The starting design is an antibody Fv, a pair of heavy-chain and light-chain variable domains, modelled against an AsnC family protein from Pelagimonas varians.

Target sequence: MTCLFVQIQCRPGTTYKVADEIALREFHSELYSTSGQYELLMKLYVPEDEDVGKYINAKLMDIDGIERTFTTLTFKAF

Starting design: VH: DVQLQESGPSLVKPSQTLSLTCSVTGDYVLLGRWSWIRKFPGNRLEYMGYVNNKDKTHYNPSLKSRISITRDTSKNQYYLDLNSVTTEDTATYYCANGLYNYWGQGTLVTVSA VL: DIVLTQSPATLSVTPGNSVSLSCRASQSVGSYLHWYQQKSHESPRLLIKFADTRMSGIPSRFSGSGSGTDFTLSINSVETEDFGMYFCQQINRGPSTFGGGTKLEIK

Structure prediction before any mutation:
Amino acid sequence: MTCLFVQIQCRPGTTYKVADEIALREFHSELYSTSGQYELLMKLYVPEDEDVGKYINAKLMDIDGIERTFTTLTFKAF
Amino acid sequence: DVQLQESGPSLVKPSQTLSLTCSVTGDYVLLGRWSWIRKFPGNRLEYMGYVNNKDKTHYNPSLKSRISITRDTSKNQYYLDLNSVTTEDTATYYCANGLYNYWGQGTLVTVSA
Amino acid sequence: DIVLTQSPATLSVTPGNSVSLSCRASQSVGSYLHWYQQKSHESPRLLIKFADTRMSGIPSRFSGSGSGTDFTLSINSVETEDFGMYFCQQINRGPSTFGGGTKLEIK
């Protein structure tokens, strides 16, 4: 399993609706509202042979309110 | 292209346990929320419950003492067990994902002596 | 449990005409309501998620509106493939529940 962090930028006024839709889908392990340039931070695990960019796009692209995402791969937990 | 397919017996005797399997392709049962819904004669739909990516379950309170939903992530399958069935449990059983945008084709289960 | 009351129970329409289907919730569900089509011998097909958001691949003649307790599915210029059952589902509170359905049939 590969651990990923995805930052999600939402259109103003849509953050809770986006968060609720992700919460219903439950492909994430953790989801937080955050300060700064992005409204949500999502942690998830995907199979190691998965195309990460394609997978994230497929899971999120039909959620109304998402403007952009930024995915950070991880290599090791300490 | 996500596909779900139900399998199991079409006939179950009263007091027995109804056991169904949902096989998933095109997505990972390891991730997401995986649901069971049934449709009674007369077109009434009933949400039964789900199992999520942390093996936590949510069940319709009307079924809570009789229902168990589990998953096997190595087989990419999840399961319904409904205990102590009666003829009132005769229905078409569907598996569906967490957003309900992918459904199995449904399997009719008849409960009769 | 939240009761969803769909009306009318049956709606007869000539192809080409427009219709509206109603779903009323016994208490507010916000916008957490889905609409489904189910044809004979098929599984339900999600048409509209979250009251007003049309799913990909669903024709633009379908639209959803409403919030709180009163919701409407509109079908402009009904086509012959649109006949079948329509269900609403709330996902806001307690166990998810479905309406009793509206049968759309040819007049």

Residues are numbered sequentially along each chain, not by an antibody convention. The heavy-chain CDR-H1 and CDR-H2 loops gather around the target's Glu26, with CDR-H1 also reaching Tyr55 and Lys59. The light chain lies against the target helix bearing Lys17, Asp20, Glu21 and Leu24. Each round makes one swap in the best design so far, called the parent. The structures and binding effects, however plausible, are computed and not measured.

## Round 1: heavy-chain Asn52

With glutamine in place of heavy-chain Asn52, predicted affinity falls sharply. The asparagine, in CDR-H2, lies against the target's Glu26 and hydrogen-bonds to it, whereas the variant cannot be placed reliably on the target. Glutamine offers the same amide one carbon farther out, which suggests that reach matters here.

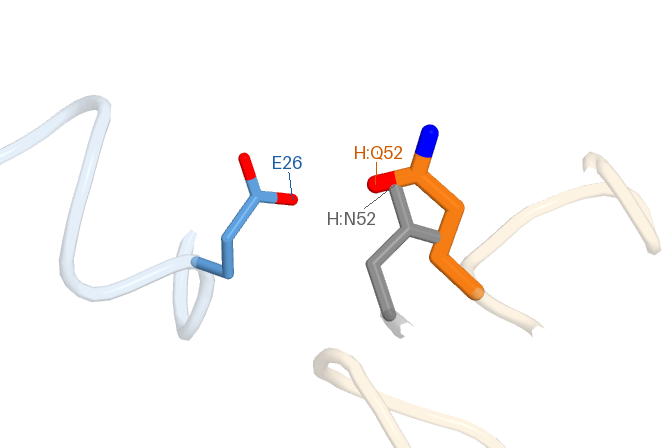
Glutamine in place of heavy-chain Asn52 near target Glu26, with the old side chain gray, the new one orange and target residues blue. Dashes in these pictures mark polar contacts in a single prediction; a bond that most other predictions lack is treated as absent in the text.

## Round 2: heavy-chain Arg33

In silico, methionine in place of heavy-chain Arg33 should lower affinity. This CDR-H1 arginine forms a salt bridge with the target's Glu26, rests on Leu24 and hydrogen-bonds to the backbone at Leu24 and Arg25. The variant's binding mode is uncertain, but methionine's lack of charge and side-chain hydrogen-bond donors is a likely cause.

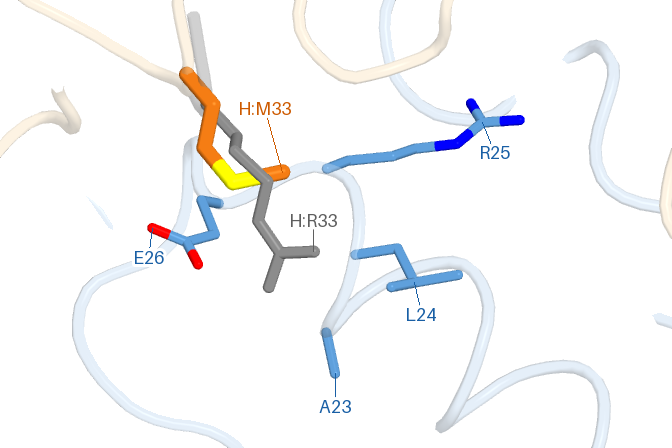
Methionine in place of heavy-chain Arg33, with target Ala23, Leu24, Arg25 and Glu26.

## Round 3: heavy-chain Leu30

Against the parent, threonine in place of heavy-chain Leu30 is predicted to leave binding about the same. The CDR-H1 leucine touches the target's Met1, while threonine makes no lasting contact. Elsewhere, heavy-chain Leu99 meets target Arg25 and heavy-chain Lys54 stops resting on target Ser29. The Met1 contact appears dispensable.

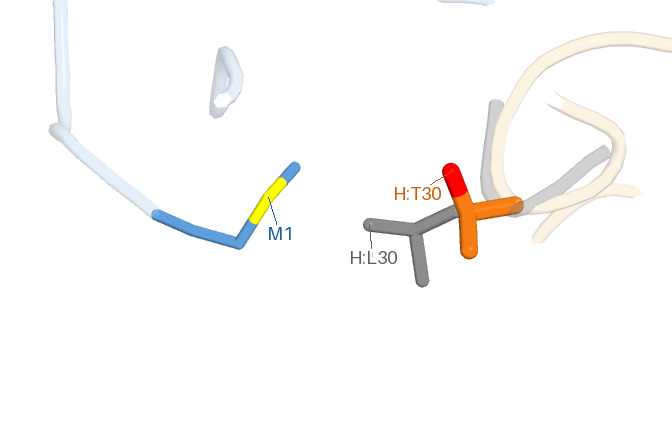
Threonine in place of heavy-chain Leu30, with target Met1.

## Round 4: heavy-chain Tyr28

With serine in place of heavy-chain Tyr28, computed affinity falls. The CDR-H1 tyrosine lies against the target's Pro47 and Tyr55 and hydrogen-bonds to Glu50. No dependable pose emerges with serine, which keeps a hydroxyl but probably lacks the length and ring surface to serve these partners.

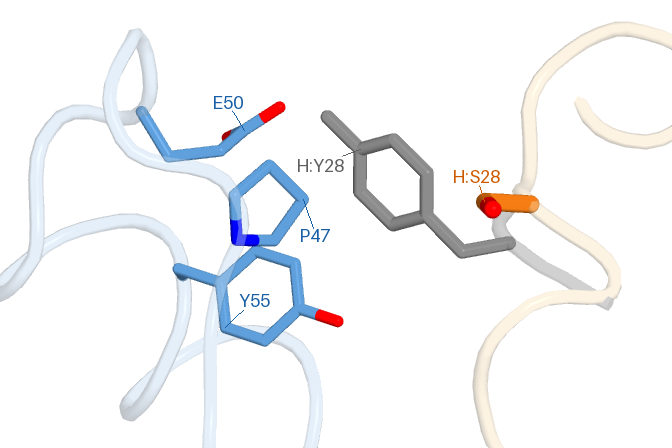
Serine in place of heavy-chain Tyr28, with target Pro47, Glu50 and Tyr55.

## Round 5: heavy-chain Leu30

Methionine in place of heavy-chain Leu30 should, in silico, leave affinity essentially unaltered. It meets the target's Met1 as leucine does, so one nonpolar side chain seems to stand in for the other.

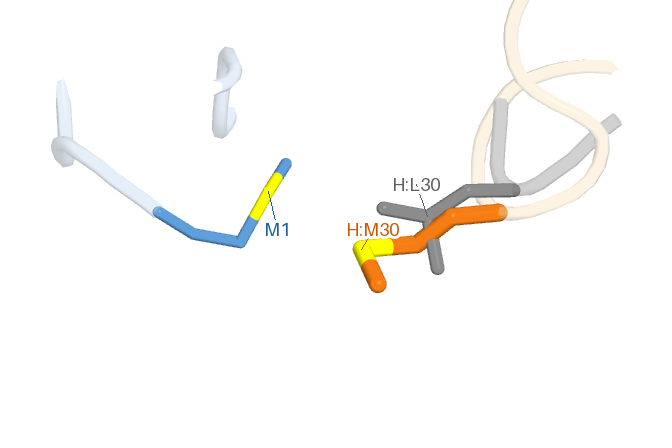
Methionine in place of heavy-chain Leu30, with target Met1.

## Round 6: light-chain Phe50

Histidine in place of light-chain Phe50 is predicted to bind about as well as the parent. The CDR-L2 phenylalanine covers the target's Glu21 and Leu24, while histidine only grazes Glu21. Light-chain Tyr32 loses its hydrogen bond to target Asp20, and heavy-chain Lys54 leaves target Ser29. Heavy-chain Leu99 gains contact with target Arg25, which may partly compensate.

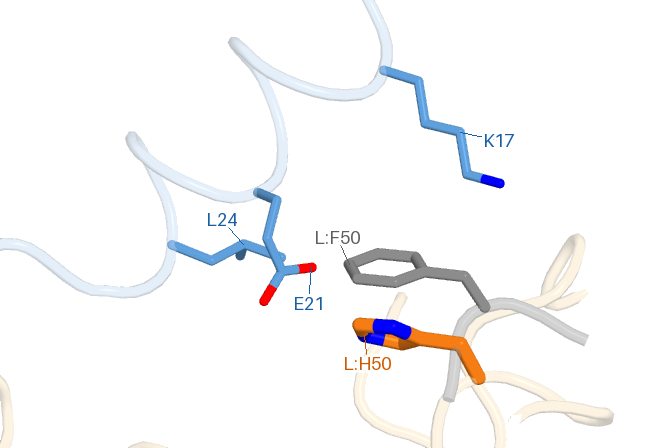
Histidine in place of light-chain Phe50, with target Lys17, Glu21 and Leu24.

## Round 7: heavy-chain Leu31

With valine in place of heavy-chain Leu31, modelled affinity stays about where it was. The shorter CDR-H1 side chain keeps the target's Phe27 but no longer reaches Tyr55. Heavy-chain Asn53 and Lys54 also lose their holds on target His28 and Ser29, respectively, suggesting that these contacts contribute little.

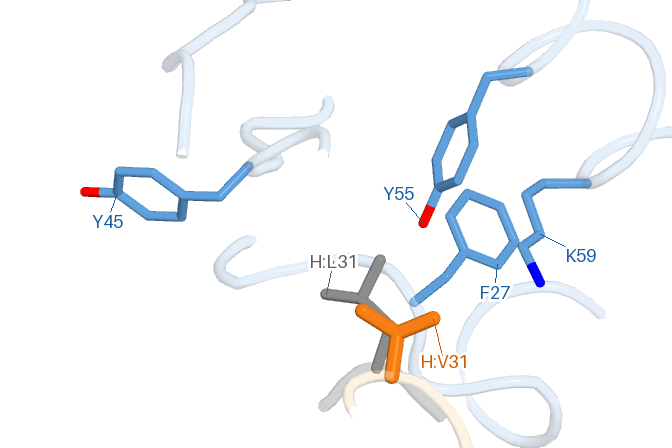
Valine in place of heavy-chain Leu31, with target Phe27, Tyr45, Tyr55 and Lys59.

## Round 8: heavy-chain Leu30

In silico, phenylalanine in place of heavy-chain Leu30 should make little difference to affinity. The ring rests on the target's Met1, just as leucine does. Since small polar, flexible and aromatic side chains all fare alike, this position seems permissive.

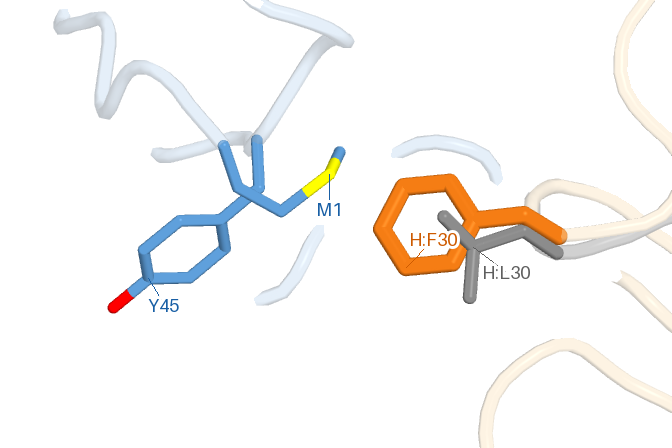
Phenylalanine in place of heavy-chain Leu30, with target Met1 and Tyr45.

## Round 9: light-chain Tyr32

Lysine in place of light-chain Tyr32 is predicted to make a better binder, and the swap is carried forward. The CDR-L1 tyrosine hydrogen-bonds to the target's Asp20. Lysine stays against Asp20 without that bond, and light-chain Lys49 loses its salt bridge to target Asp62. These contacts do not explain the gain, though a positive charge plausibly suits the acidic Asp20.

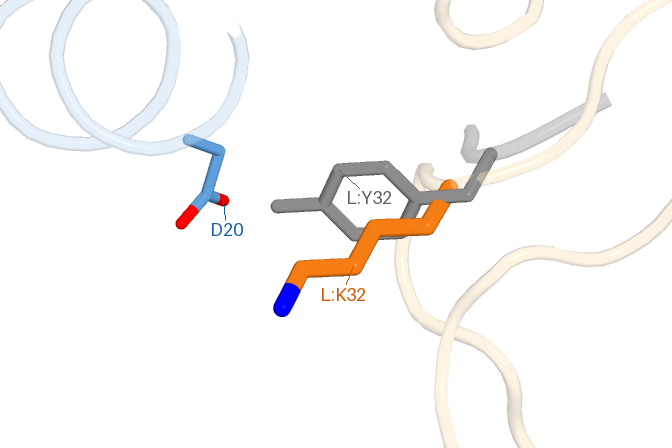
Lysine in place of light-chain Tyr32, with target Asp20.

## Round 10: heavy-chain Tyr50

With leucine in place of heavy-chain Tyr50, predicted affinity drops below that of the new parent. The CDR-H2 tyrosine only brushes the target's Glu26, and leucine has no stable contact. Heavy-chain Arg33 trades its backbone bond with target Arg25 for a bond to the Leu24 backbone, heavy-chain Lys54 leaves target Ser29, and light-chain Lys49 regains its bridge to target Asp62. The tyrosine may act indirectly, by supporting the residues around Glu26.

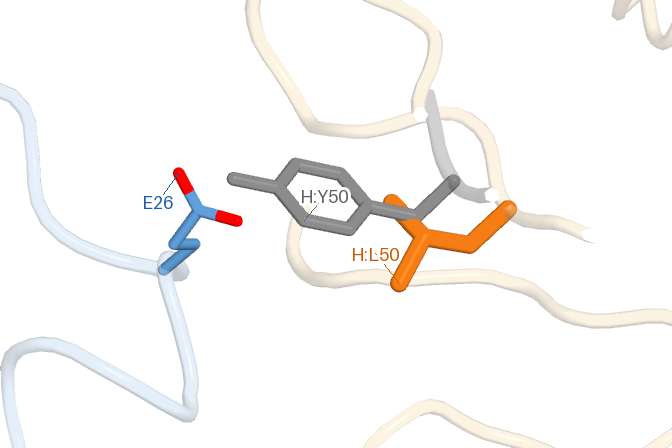
Leucine in place of heavy-chain Tyr50, with target Glu26.

## Round 11: heavy-chain Asp27

Tyrosine in place of heavy-chain Asp27 should, in silico, lower affinity greatly. The CDR-H1 aspartate forms a salt bridge with the target's Lys59, and with tyrosine the complex has no trustworthy arrangement. The lost charge, the added bulk or both could be responsible.

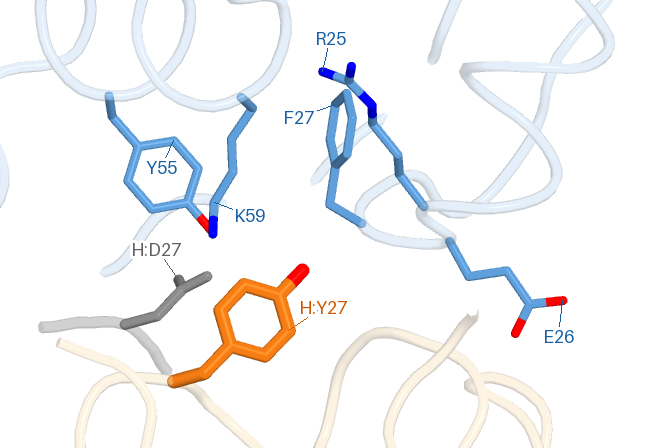
Tyrosine in place of heavy-chain Asp27, with target Arg25, Glu26, Phe27, Tyr55 and Lys59.

## Round 12: light-chain Lys49

Against the parent, histidine in place of light-chain Lys49 is predicted to give a poorer binder. This framework lysine forms a salt bridge with the target's Glu21, despite the like charge of Arg25 nearby. Histidine keeps the hydrogen bond to the target's Asp62 backbone but leaves Glu21. Light-chain Met55 and Ser56 also engage Asp62, while heavy-chain Arg33 and Lys54 shift as in round 10. The new contacts apparently cannot replace the charge pair.

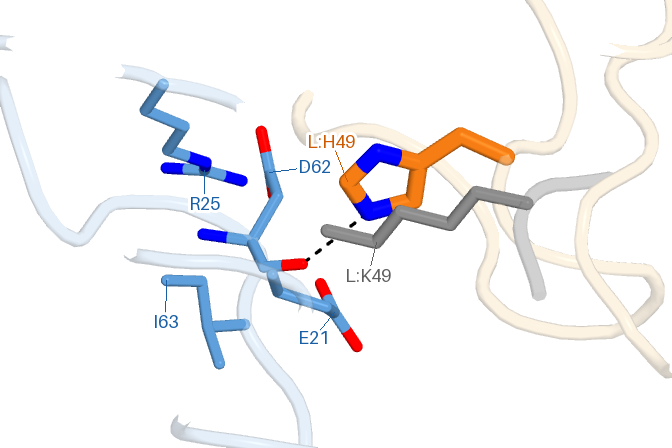
Histidine in place of light-chain Lys49, with target Glu21, Arg25, Asp62 and Ile63.

## Round 13: light-chain Ile91

With leucine in place of light-chain Ile91, computed affinity rises markedly, and the variant becomes the parent. Both isomers sit in CDR-L3 against the target's Leu24, so the contacts alone do not account for the gain. Leucine branches farther from the backbone and may fit this nonpolar spot more closely.

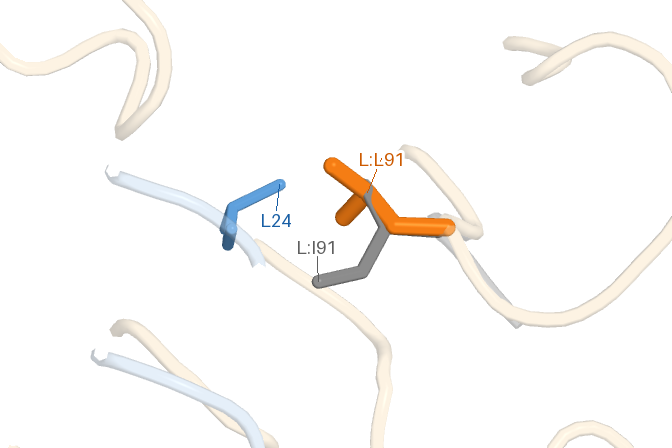
Leucine in place of light-chain Ile91, with target Leu24.

## Round 14: light-chain Asp52

In silico, arginine in place of light-chain Asp52 should weaken binding. The CDR-L2 aspartate forms a salt bridge with the target's Lys17, whereas arginine finds no steady partner. Reversing the charge probably turns attraction into repulsion.

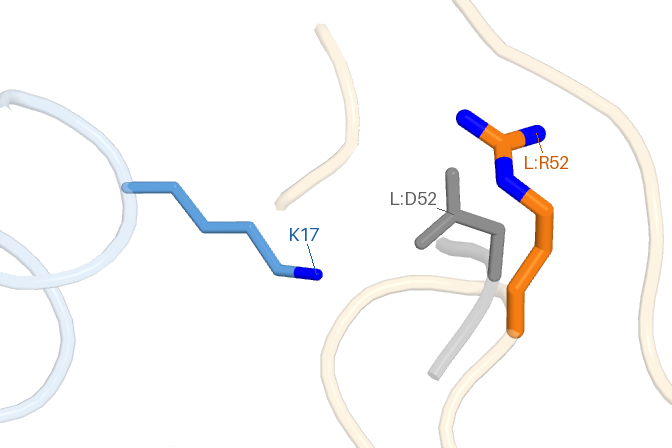
Arginine in place of light-chain Asp52, with target Lys17.

## Round 15: heavy-chain Lys54

Arginine in place of heavy-chain Lys54 is predicted to leave binding much as in the parent, which is retained. The CDR-H2 lysine lies on the target's Ser29 and hydrogen-bonds to its backbone, while arginine scarcely reaches it. Once more, this contact seems expendable.

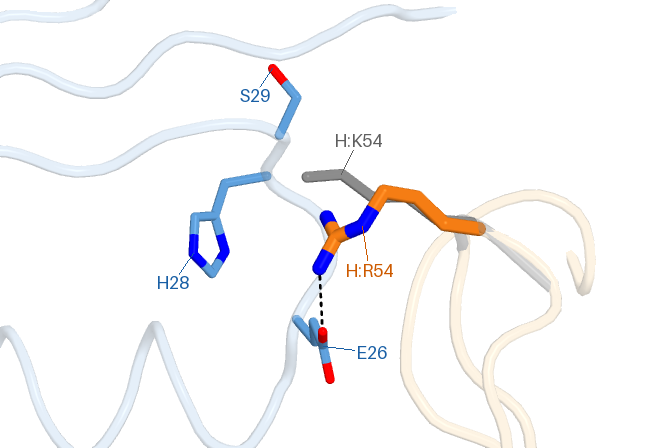
Arginine in place of heavy-chain Lys54, with target Glu26, His28 and Ser29.

## The resulting design

The best design overall carries two light-chain swaps, lysine in place of Tyr32 and leucine in place of Ile91, and is predicted to bind far better than the starting design.

Final design: VH: DVQLQESGPSLVKPSQTLSLTCSVTGDYVLLGRWSWIRKFPGNRLEYMGYVNNKDKTHYNPSLKSRISITRDTSKNQYYLDLNSVTTEDTATYYCANGLYNYWGQGTLVTVSA VL: DIVLTQSPATLSVTPGNSVSLSCRASQSVGSKLHWYQQKSHESPRLLIKFADTRMSGIPSRFSGSGSGTDFTLSINSVETEDFGMYFCQQLNRGPSTFGGGTKLEIK

In its confidently modelled interface, light-chain Lys32 forms a salt bridge with target Asp20, and light-chain Leu91 rests on target Leu24.

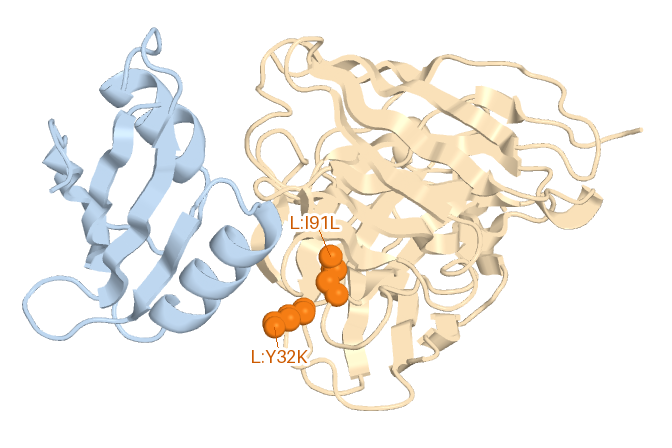
The whole final complex, with the target pale blue, the binder pale orange and the side chains that differ from the start as orange spheres.

## What the target wants

The predictions favor matching the target's charges: heavy-chain Arg33 with Glu26, heavy-chain Asp27 with Lys59, and light-chain Lys32, Lys49 and Asp52 with Asp20, Glu21 and Lys17, respectively. They also favor particular shapes: the short amide of heavy-chain Asn52 at Glu26, the ring of heavy-chain Tyr50 nearby, heavy-chain Tyr28 across Pro47, Glu50 and Tyr55, and leucine over isoleucine at light-chain 91, against Leu24.

Heavy-chain positions 30, 31 and 54 and light-chain position 50 tolerate the swaps tried, without predicted gain. The changes to avoid, on these predictions, are removing or reversing a paired charge, replacing either of those heavy-chain tyrosines with a smaller residue, and lengthening heavy-chain Asn52.